Researcher: The target is the beta-lactamase hydrolase-like protein phosphatase-like domain-containing protein.

Target sequence: MHARPVTEHYHVTGQLKPQDMAEVASAGYKAVICMRPDGEGFFQPKFGDIEQAAKAAGLGCHYLPVGGNHSPITQAPKLKQILKETEGPVLAFCASGGRCANLYQLALQAG

Starting nanobody, numbered sequentially: QVQLQESGGGLVQPGGSLRLSCAASGDISNVFSYGWYRQAPGHQRELVAVKFSNGFAAYTESVKGRFTISRDNARKMVYLQMNSLKPEDTAVYYCNARRRLGSSLGFGTESYWGQGTQVTVSS

In silico complex, binder last:
Amino acid sequence: MHARPVTEHYHVTGQLKPQDMAEVASAGYKAVICMRPDGEGFFQPKFGDIEQAAKAAGLGCHYLPVGGNHSPITQAPKLKQILKETEGPVLAFCASGGRCANLYQLALQAG
Amino acid sequence: QVQLQESGGGLVQPGGSLRLSCAASGDISNVFSYGWYRQAPGHQRELVAVKFSNGFAAYTESVKGRFTISRDNARKMVYLQMNSLKPEDTAVYYCNARRRLGSSLGFGTESYWGQGTQVTVSS
């Protein structure tokens, strides 16, 4: 897992697998956010499988897709709310982490 | 601390184009975004386009594919190229700049606004 910080409490990474959730929890993250819409990529894990594994690992888990029918402008306030409600570091992922980082910038714009 | 001055508004026929300009001055080193908002009579001000220092840009759905936000860092200019204009694009357009407030963990921002420039799309 190649997580990188956007802030001290908001980190981003590329696609995660259900099998990664134990490592994510062990690293001290309190929640994961999936920003990759289901069905976007070949061999992409389904969010439902990620969610099940995250719950089993004691992580909060959120589906916040960006792209396709999910405009970043519409989704950014939702990210802001998730981060306000989570006490501790959050790991967001998409294909490469780029969308996750960009959505955070837009969440700062949403006010 | 940040001053913004818009120009380039005017009267144009449907299907036409305009390019709005925004000159930025003052303490702009920590601005993380520049944006364009618009307000039509009887409506709330709405985001049209925003561009972040990392190059990411976002657009409201009604202008996507028709409007392009850009920056010229050397000239401290922000632009909104508006193509295929429609009567519903008629509004006062405002340049906006935002800086972060407080710690990197907070969502507080400080917003700076220009005076606005009128765009009227009418046959």

Modeller: All structures and binding effects here are computed predictions, not experimental findings.

Researcher: Does the binder mutation p.Arg98Tyr enhance binding?

Modeller: No, predicted binding falls sharply. Arg98, in CDR3, rests against the target's Gln109, and with tyrosine the design has no reliable placement. A rigid, neutral ring may be a poor substitute for a flexible, positively charged chain.

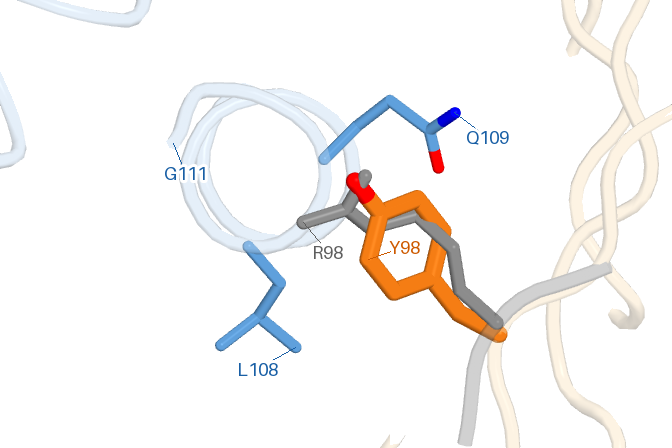
The p.Arg98Tyr variant is overlaid on the earlier pose near target Leu108 and Gln109, with the old side chain gray, the new one orange and target residues blue. The close-ups each come from a single predicted structure, whose polar contacts are dashed; the discussion ignores those that don't recur across predictions.

Researcher: What is the expected effect of p.Phe52Thr?

Modeller: It is expected to diminish binding greatly. The binder's Phe52, in CDR2, lies across Gln105, Leu106 and Gln109 of a target helix. Threonine is probably too short to cover that surface, and no dependable complex emerges.

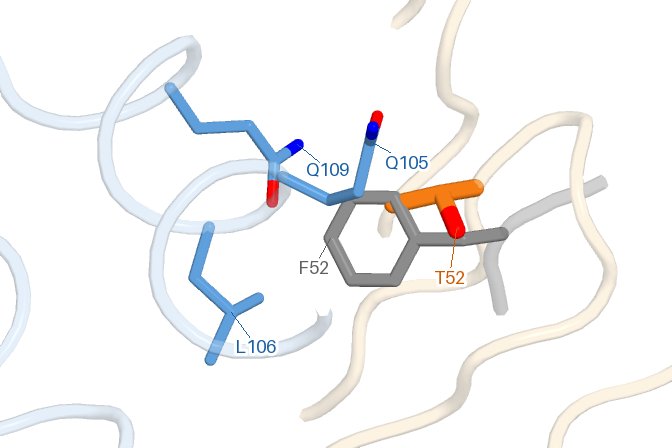
The p.Phe52Thr site is shown with target Gln105, Leu106 and Gln109.

Researcher: Is p.Tyr59Leu harmful or helpful to the complex?

Modeller: Neither; it is predicted to be roughly neutral. Tyrosine and leucine at this CDR2 position both just graze the target's Ile73, so little seems to be at stake. We keep the starting design.

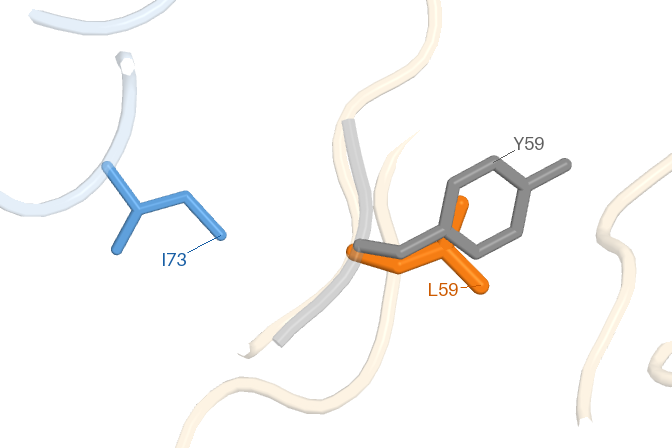
The p.Tyr59Leu site is shown with target Ile73.

Researcher: Should p.Phe107Trp be avoided?

Modeller: No, it boosts predicted binding and gives the best design so far. Both rings at this CDR3 position nestle against the target's Lys80, Leu83, Tyr104, Ala107 and Leu108. The larger indole may fill this mostly hydrophobic patch better, although the binder's Asn96 loses its hydrogen bond to target Gln109.

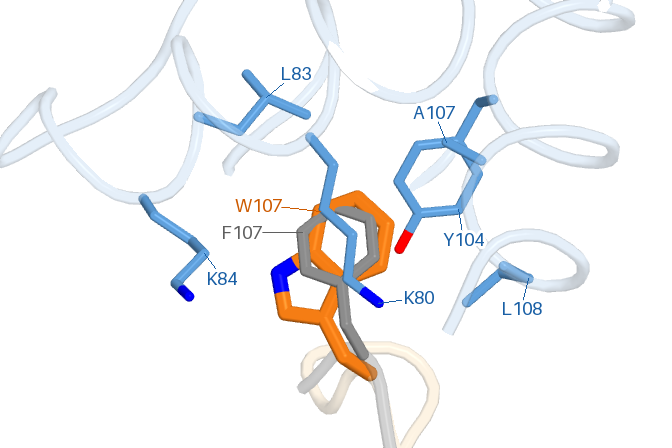
The p.Phe107Trp site is shown with target Lys80, Leu83, Lys84, Tyr104, Ala107 and Leu108.

Researcher: With Trp107 carried forward, does p.Phe52Trp enhance binding?

Modeller: No, modelled binding is much weaker, and the binder's position becomes uncertain. The space that phenylalanine occupies against target Gln105, Leu106 and Gln109 may be too tight for a double ring.

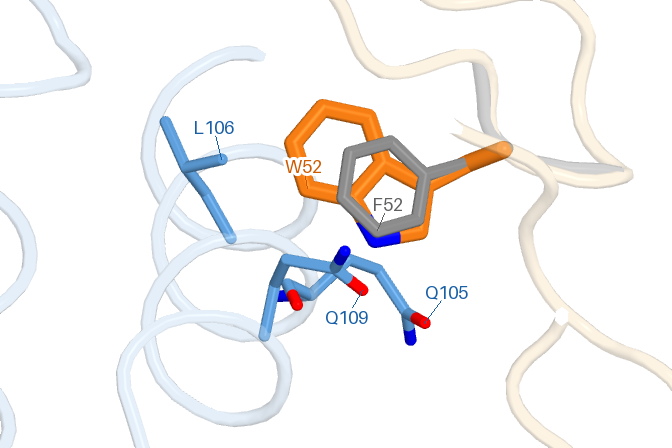
The p.Phe52Trp variant is overlaid on the earlier pose beside target Gln105, Leu106 and Gln109.

Researcher: What should I expect from p.Arg98Thr?

Modeller: A large predicted loss of binding. In the best design so far, Arg98 lies against target Gln109 and hydrogen-bonds to both its backbone and side chain. Threonine probably cannot reach that far, and the design finds no convincing fit.

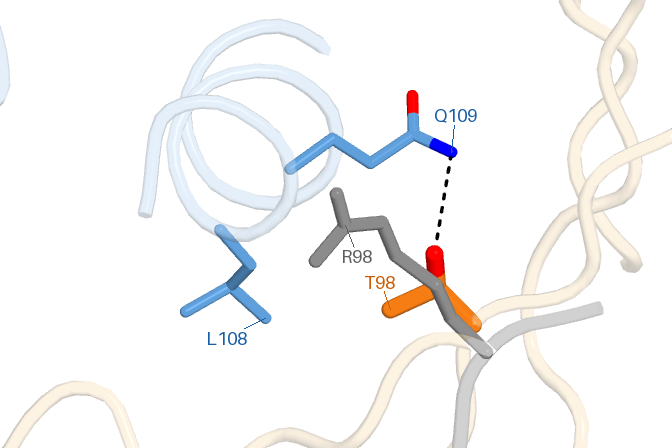
The p.Arg98Thr site is shown with target Leu108 and Gln109.

Researcher: Is p.Arg98Leu harmful or helpful?

Modeller: Very harmful in the prediction, again without a reliable complex. Leucine offers hydrocarbon surface, but its side chain has no charge and cannot replace arginine's hydrogen bonds to target Gln109. Nonpolar contact alone seems insufficient here.

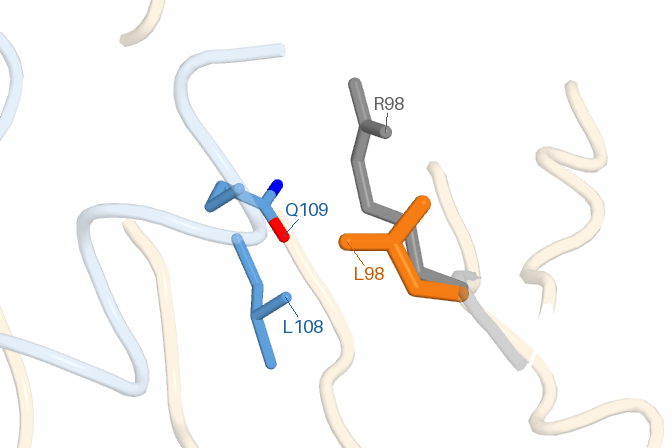
The p.Arg98Leu variant is overlaid on the earlier pose beside target Leu108 and Gln109.

Researcher: Should I avoid p.Phe56Met?

Modeller: Yes, computed binding drops steeply. The binder's Phe56, in CDR2, leans on target Asn102 and Leu106, whereas the methionine design has no trustworthy placement. A flat, rigid ring may provide support that a flexible chain cannot.

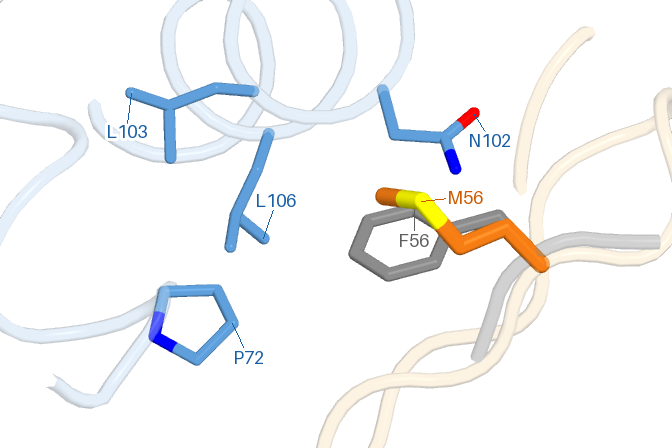
The p.Phe56Met variant is overlaid on the earlier pose near target Pro72, Asn102, Leu103 and Leu106.

Researcher: Does p.Ser33Ile improve binding?

Modeller: No, it is predicted to reduce binding severely. Ser33, in CDR1, hydrogen-bonds to target Gln109, and with isoleucine the binding arrangement is unresolved. The hydroxyl is gone, and the branched replacement may crowd a spot suited to something small.

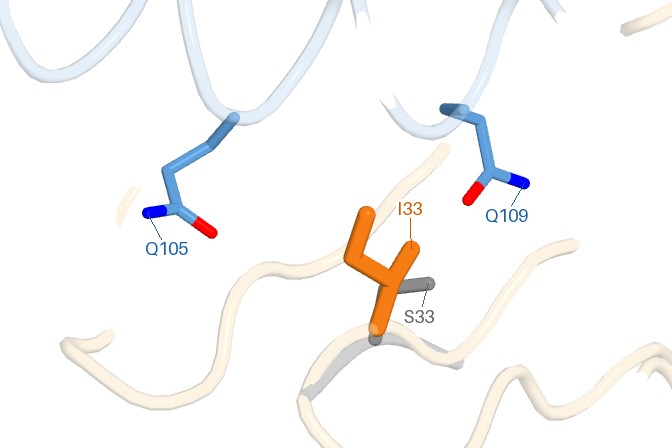
The p.Ser33Ile variant is overlaid on the earlier pose beside target Gln105 and Gln109.

Researcher: What is the expected effect of p.Asn54Leu?

Modeller: Binding is expected to be far weaker. The binder's Asn54, in CDR2, forms a hydrogen bond with target Asn102. Leucine is similar in size but lacks the amide, which may explain why no credible complex appears.

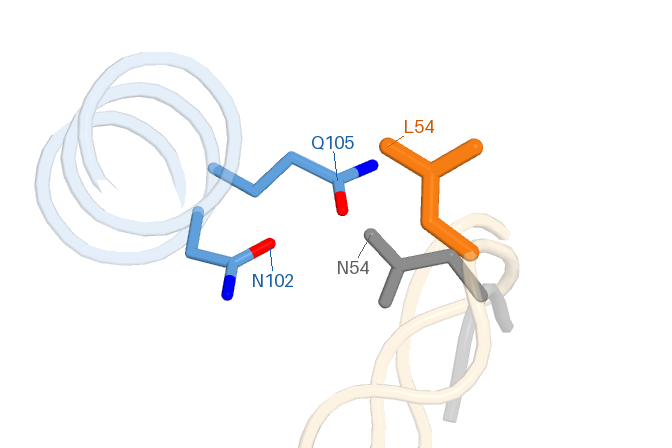
The p.Asn54Leu site is shown with target Asn102 and Gln105.

Researcher: Does p.Leu105Glu harm or help the complex?

Modeller: It helps predicted binding, and this becomes the best design so far. The binder's Leu105, in CDR3, touches target Thr7 at this stage. Glutamate contacts Thr7 and Glu8 and hydrogen-bonds to the backbone of the target's Glu8 and His9, both in a loop. Elsewhere, binder Val50 loses contact with target Gln109. The gain comes despite the like charge on Glu8, perhaps because this spot suits a polar residue better than leucine.

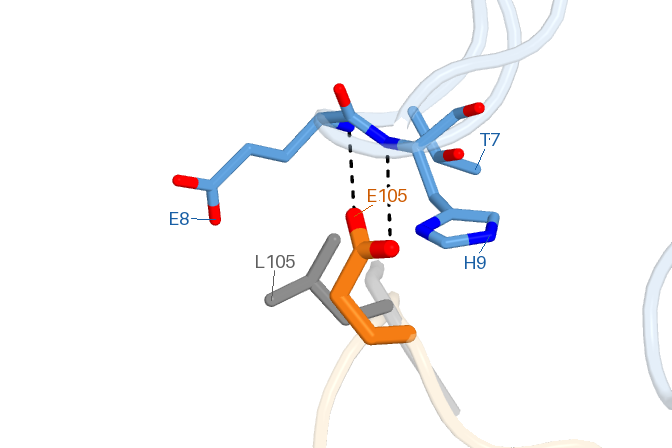
The p.Leu105Glu site is shown with target Thr7, Glu8 and His9.

Researcher: With Glu105 added, should p.Arg98Lys be avoided?

Modeller: No, it strengthens predicted binding and is carried forward in the best design so far. Arginine at this point bonds to the side chain of target Gln109; lysine bonds to its backbone and still lies against it. The binder's Phe32 and Val50 gain contact with Gln109, and its Arg100 gains a hydrogen bond to target Tyr104. Meanwhile, binder Ser33 loses its bond to Gln109, and Phe56 leaves target Leu106. Unlike tyrosine, threonine and leucine, lysine preserves both reach and positive charge, and its smaller tip may let the neighbours settle.

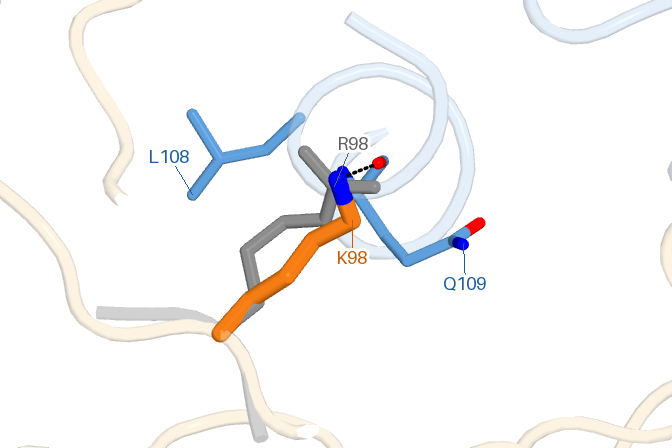
The p.Arg98Lys site is shown with target Leu108 and Gln109.

Researcher: Does p.Ser33Asp enhance binding?

Modeller: No, predicted binding is greatly reduced, with no dependable placement. Ser33 now only brushes target Gln109, so a lost hydrogen bond cannot explain this. Both isoleucine and aspartate are larger than serine, which suggests limited room, and aspartate's charge may add to the cost.

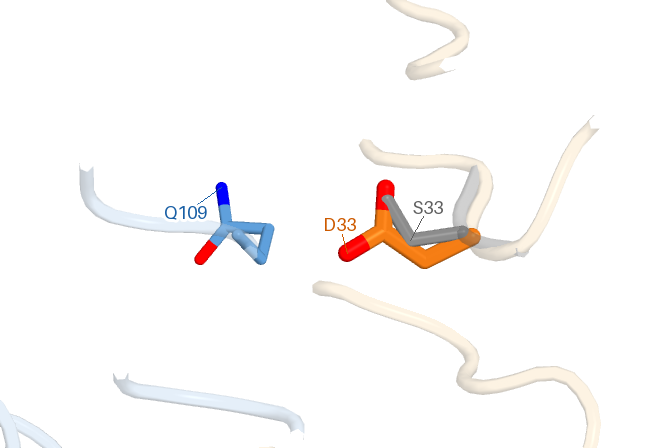
The p.Ser33Asp variant is overlaid on the earlier pose beside target Gln109.

Researcher: What effect is expected from p.Trp107Tyr?

Modeller: It is expected to diminish binding greatly. Trp107 by now touches target Lys84 as well as its earlier partners. Tyrosine keeps Tyr104 and Leu108 and picks up Thr7, but loses Lys80, Leu83, Lys84 and Ala107. The binder's Arg100 also loses its bond to target Tyr104. Since the smaller phenylalanine can occupy this patch, tyrosine's hydroxyl may be the problem.

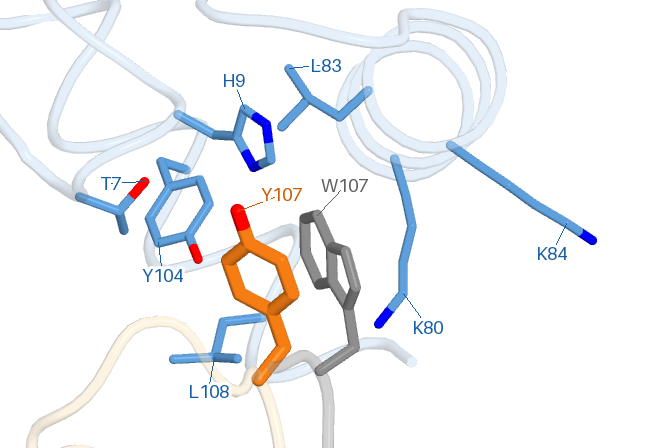
The p.Trp107Tyr site is shown with target Thr7, His9, Lys80, Leu83, Lys84, Tyr104 and Leu108.

Researcher: Is p.Phe52Met harmful or helpful?

Modeller: Harmful to predicted binding, though less drastically than threonine or tryptophan were. Methionine retains the contacts with target Gln105, Leu106 and Gln109, and binder Phe56 even regains Leu106. The contacts therefore don't explain the loss; phenylalanine's shape may simply fit best.

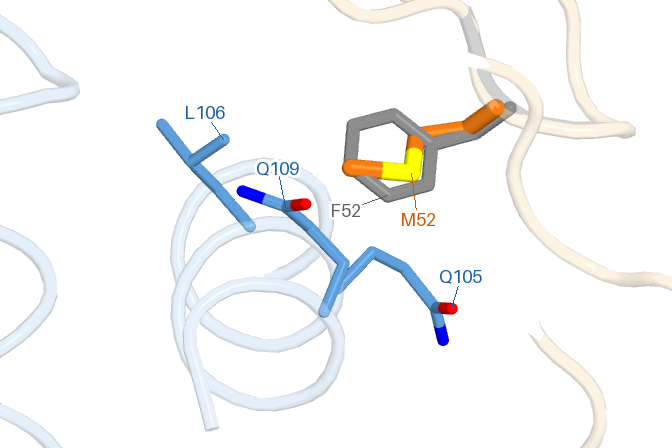
The p.Phe52Met site is shown with target Gln105, Leu106 and Gln109.

Researcher: Should p.Glu105Ser be avoided?

Modeller: Not necessarily; it is neutral in the prediction, and Glu105 stays. Glutamate touches target Thr7 and Glu8 and bonds to the loop backbone and now the His9 side chain, while serine makes no lasting contact. Those bonds may be offset by repulsion from Glu8, or the earlier gain may have come mainly from removing leucine.

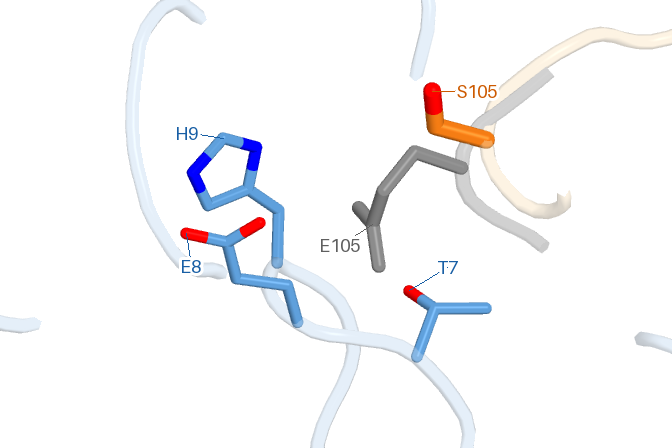
The p.Glu105Ser site is shown with target Thr7, Glu8 and His9.

Researcher: Does p.Tyr59Met enhance binding?

Modeller: No, predicted binding is essentially unaltered, so Tyr59 remains. Methionine, like tyrosine and leucine, only skims target Ile73, consistent with a tolerant position at the rim.

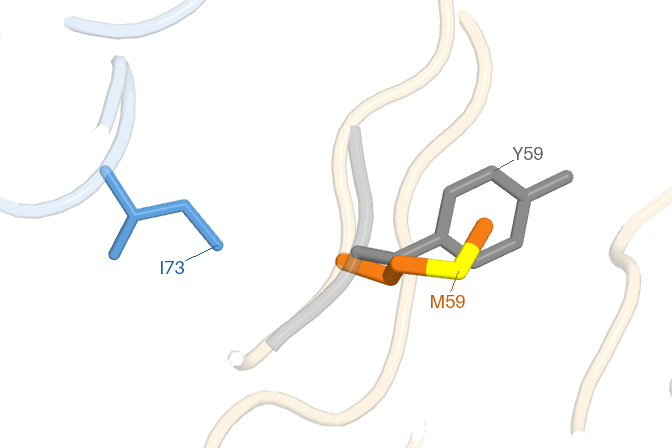
The p.Tyr59Met site is shown with target Ile73.

Researcher: What is the expected effect of p.Phe56Glu?

Modeller: A steep expected fall in binding. Phe56 rests on target Asn102, and with glutamate the complex cannot be placed reliably. Uncharged methionine fared badly too, so losing the ring is a plausible shared cause.

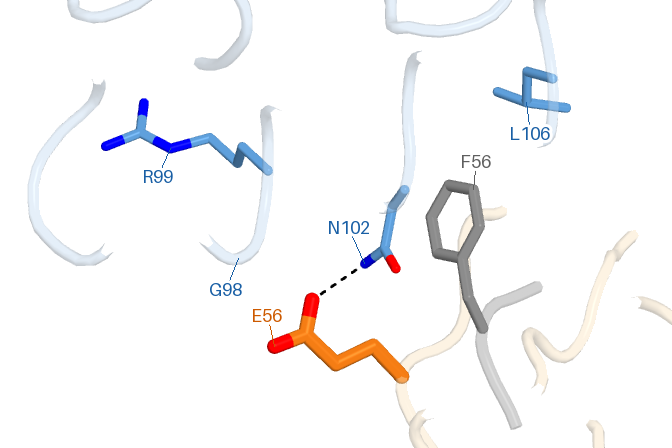
The p.Phe56Glu site is shown with target Gly98, Arg99, Asn102 and Leu106.

Researcher: Which design is best overall?

Modeller: The one combining p.Phe107Trp, p.Leu105Glu and p.Arg98Lys. Its predicted binding is far better than the starting design's, and its interface is modelled with confidence.

Final sequence: QVQLQESGGGLVQPGGSLRLSCAASGDISNVFSYGWYRQAPGHQRELVAVKFSNGFAAYTESVKGRFTISRDNARKMVYLQMNSLKPEDTAVYYCNAKRRLGSSEGWGTESYWGQGTQVTVSS

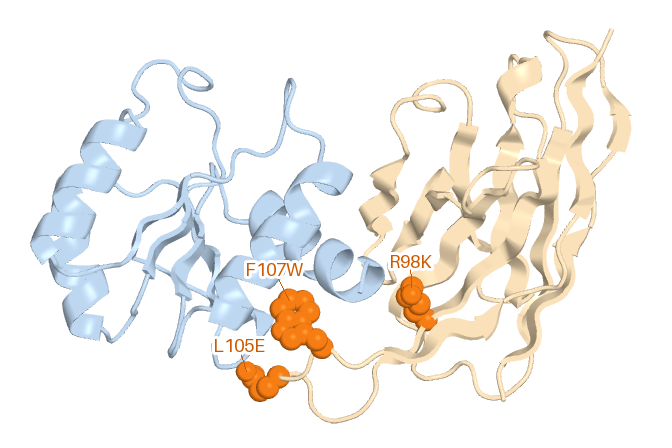
The whole final complex is shown with the target pale blue, the binder pale orange and side chains that differ from the start as orange spheres.

Researcher: What does this target want from a binder?

Modeller: The predictions favor a close fit along the target's helical stretch from Asn102 to Gln109. On the binder, that means tryptophan at 107 for the patch around target Leu83, Tyr104 and Leu108, and phenylalanine at 52 and 56. Position 98 favors a long, positively charged side chain against target Gln109, with lysine ahead of arginine. Position 54 favors asparagine, which bonds to target Asn102, and 33 favors a small serine. The binder's Phe32, Tyr37, Val50, Ala58, Arg100 and Thr109 also make contacts, but their preferences are untested.

Binder position 105 does better with a polar residue than with leucine, and 59 accepts both substitutions tried. The predictions argue against uncharged residues at 98, larger ones at 33, leucine at 54, tyrosine at 107, and replacing either CDR2 phenylalanine.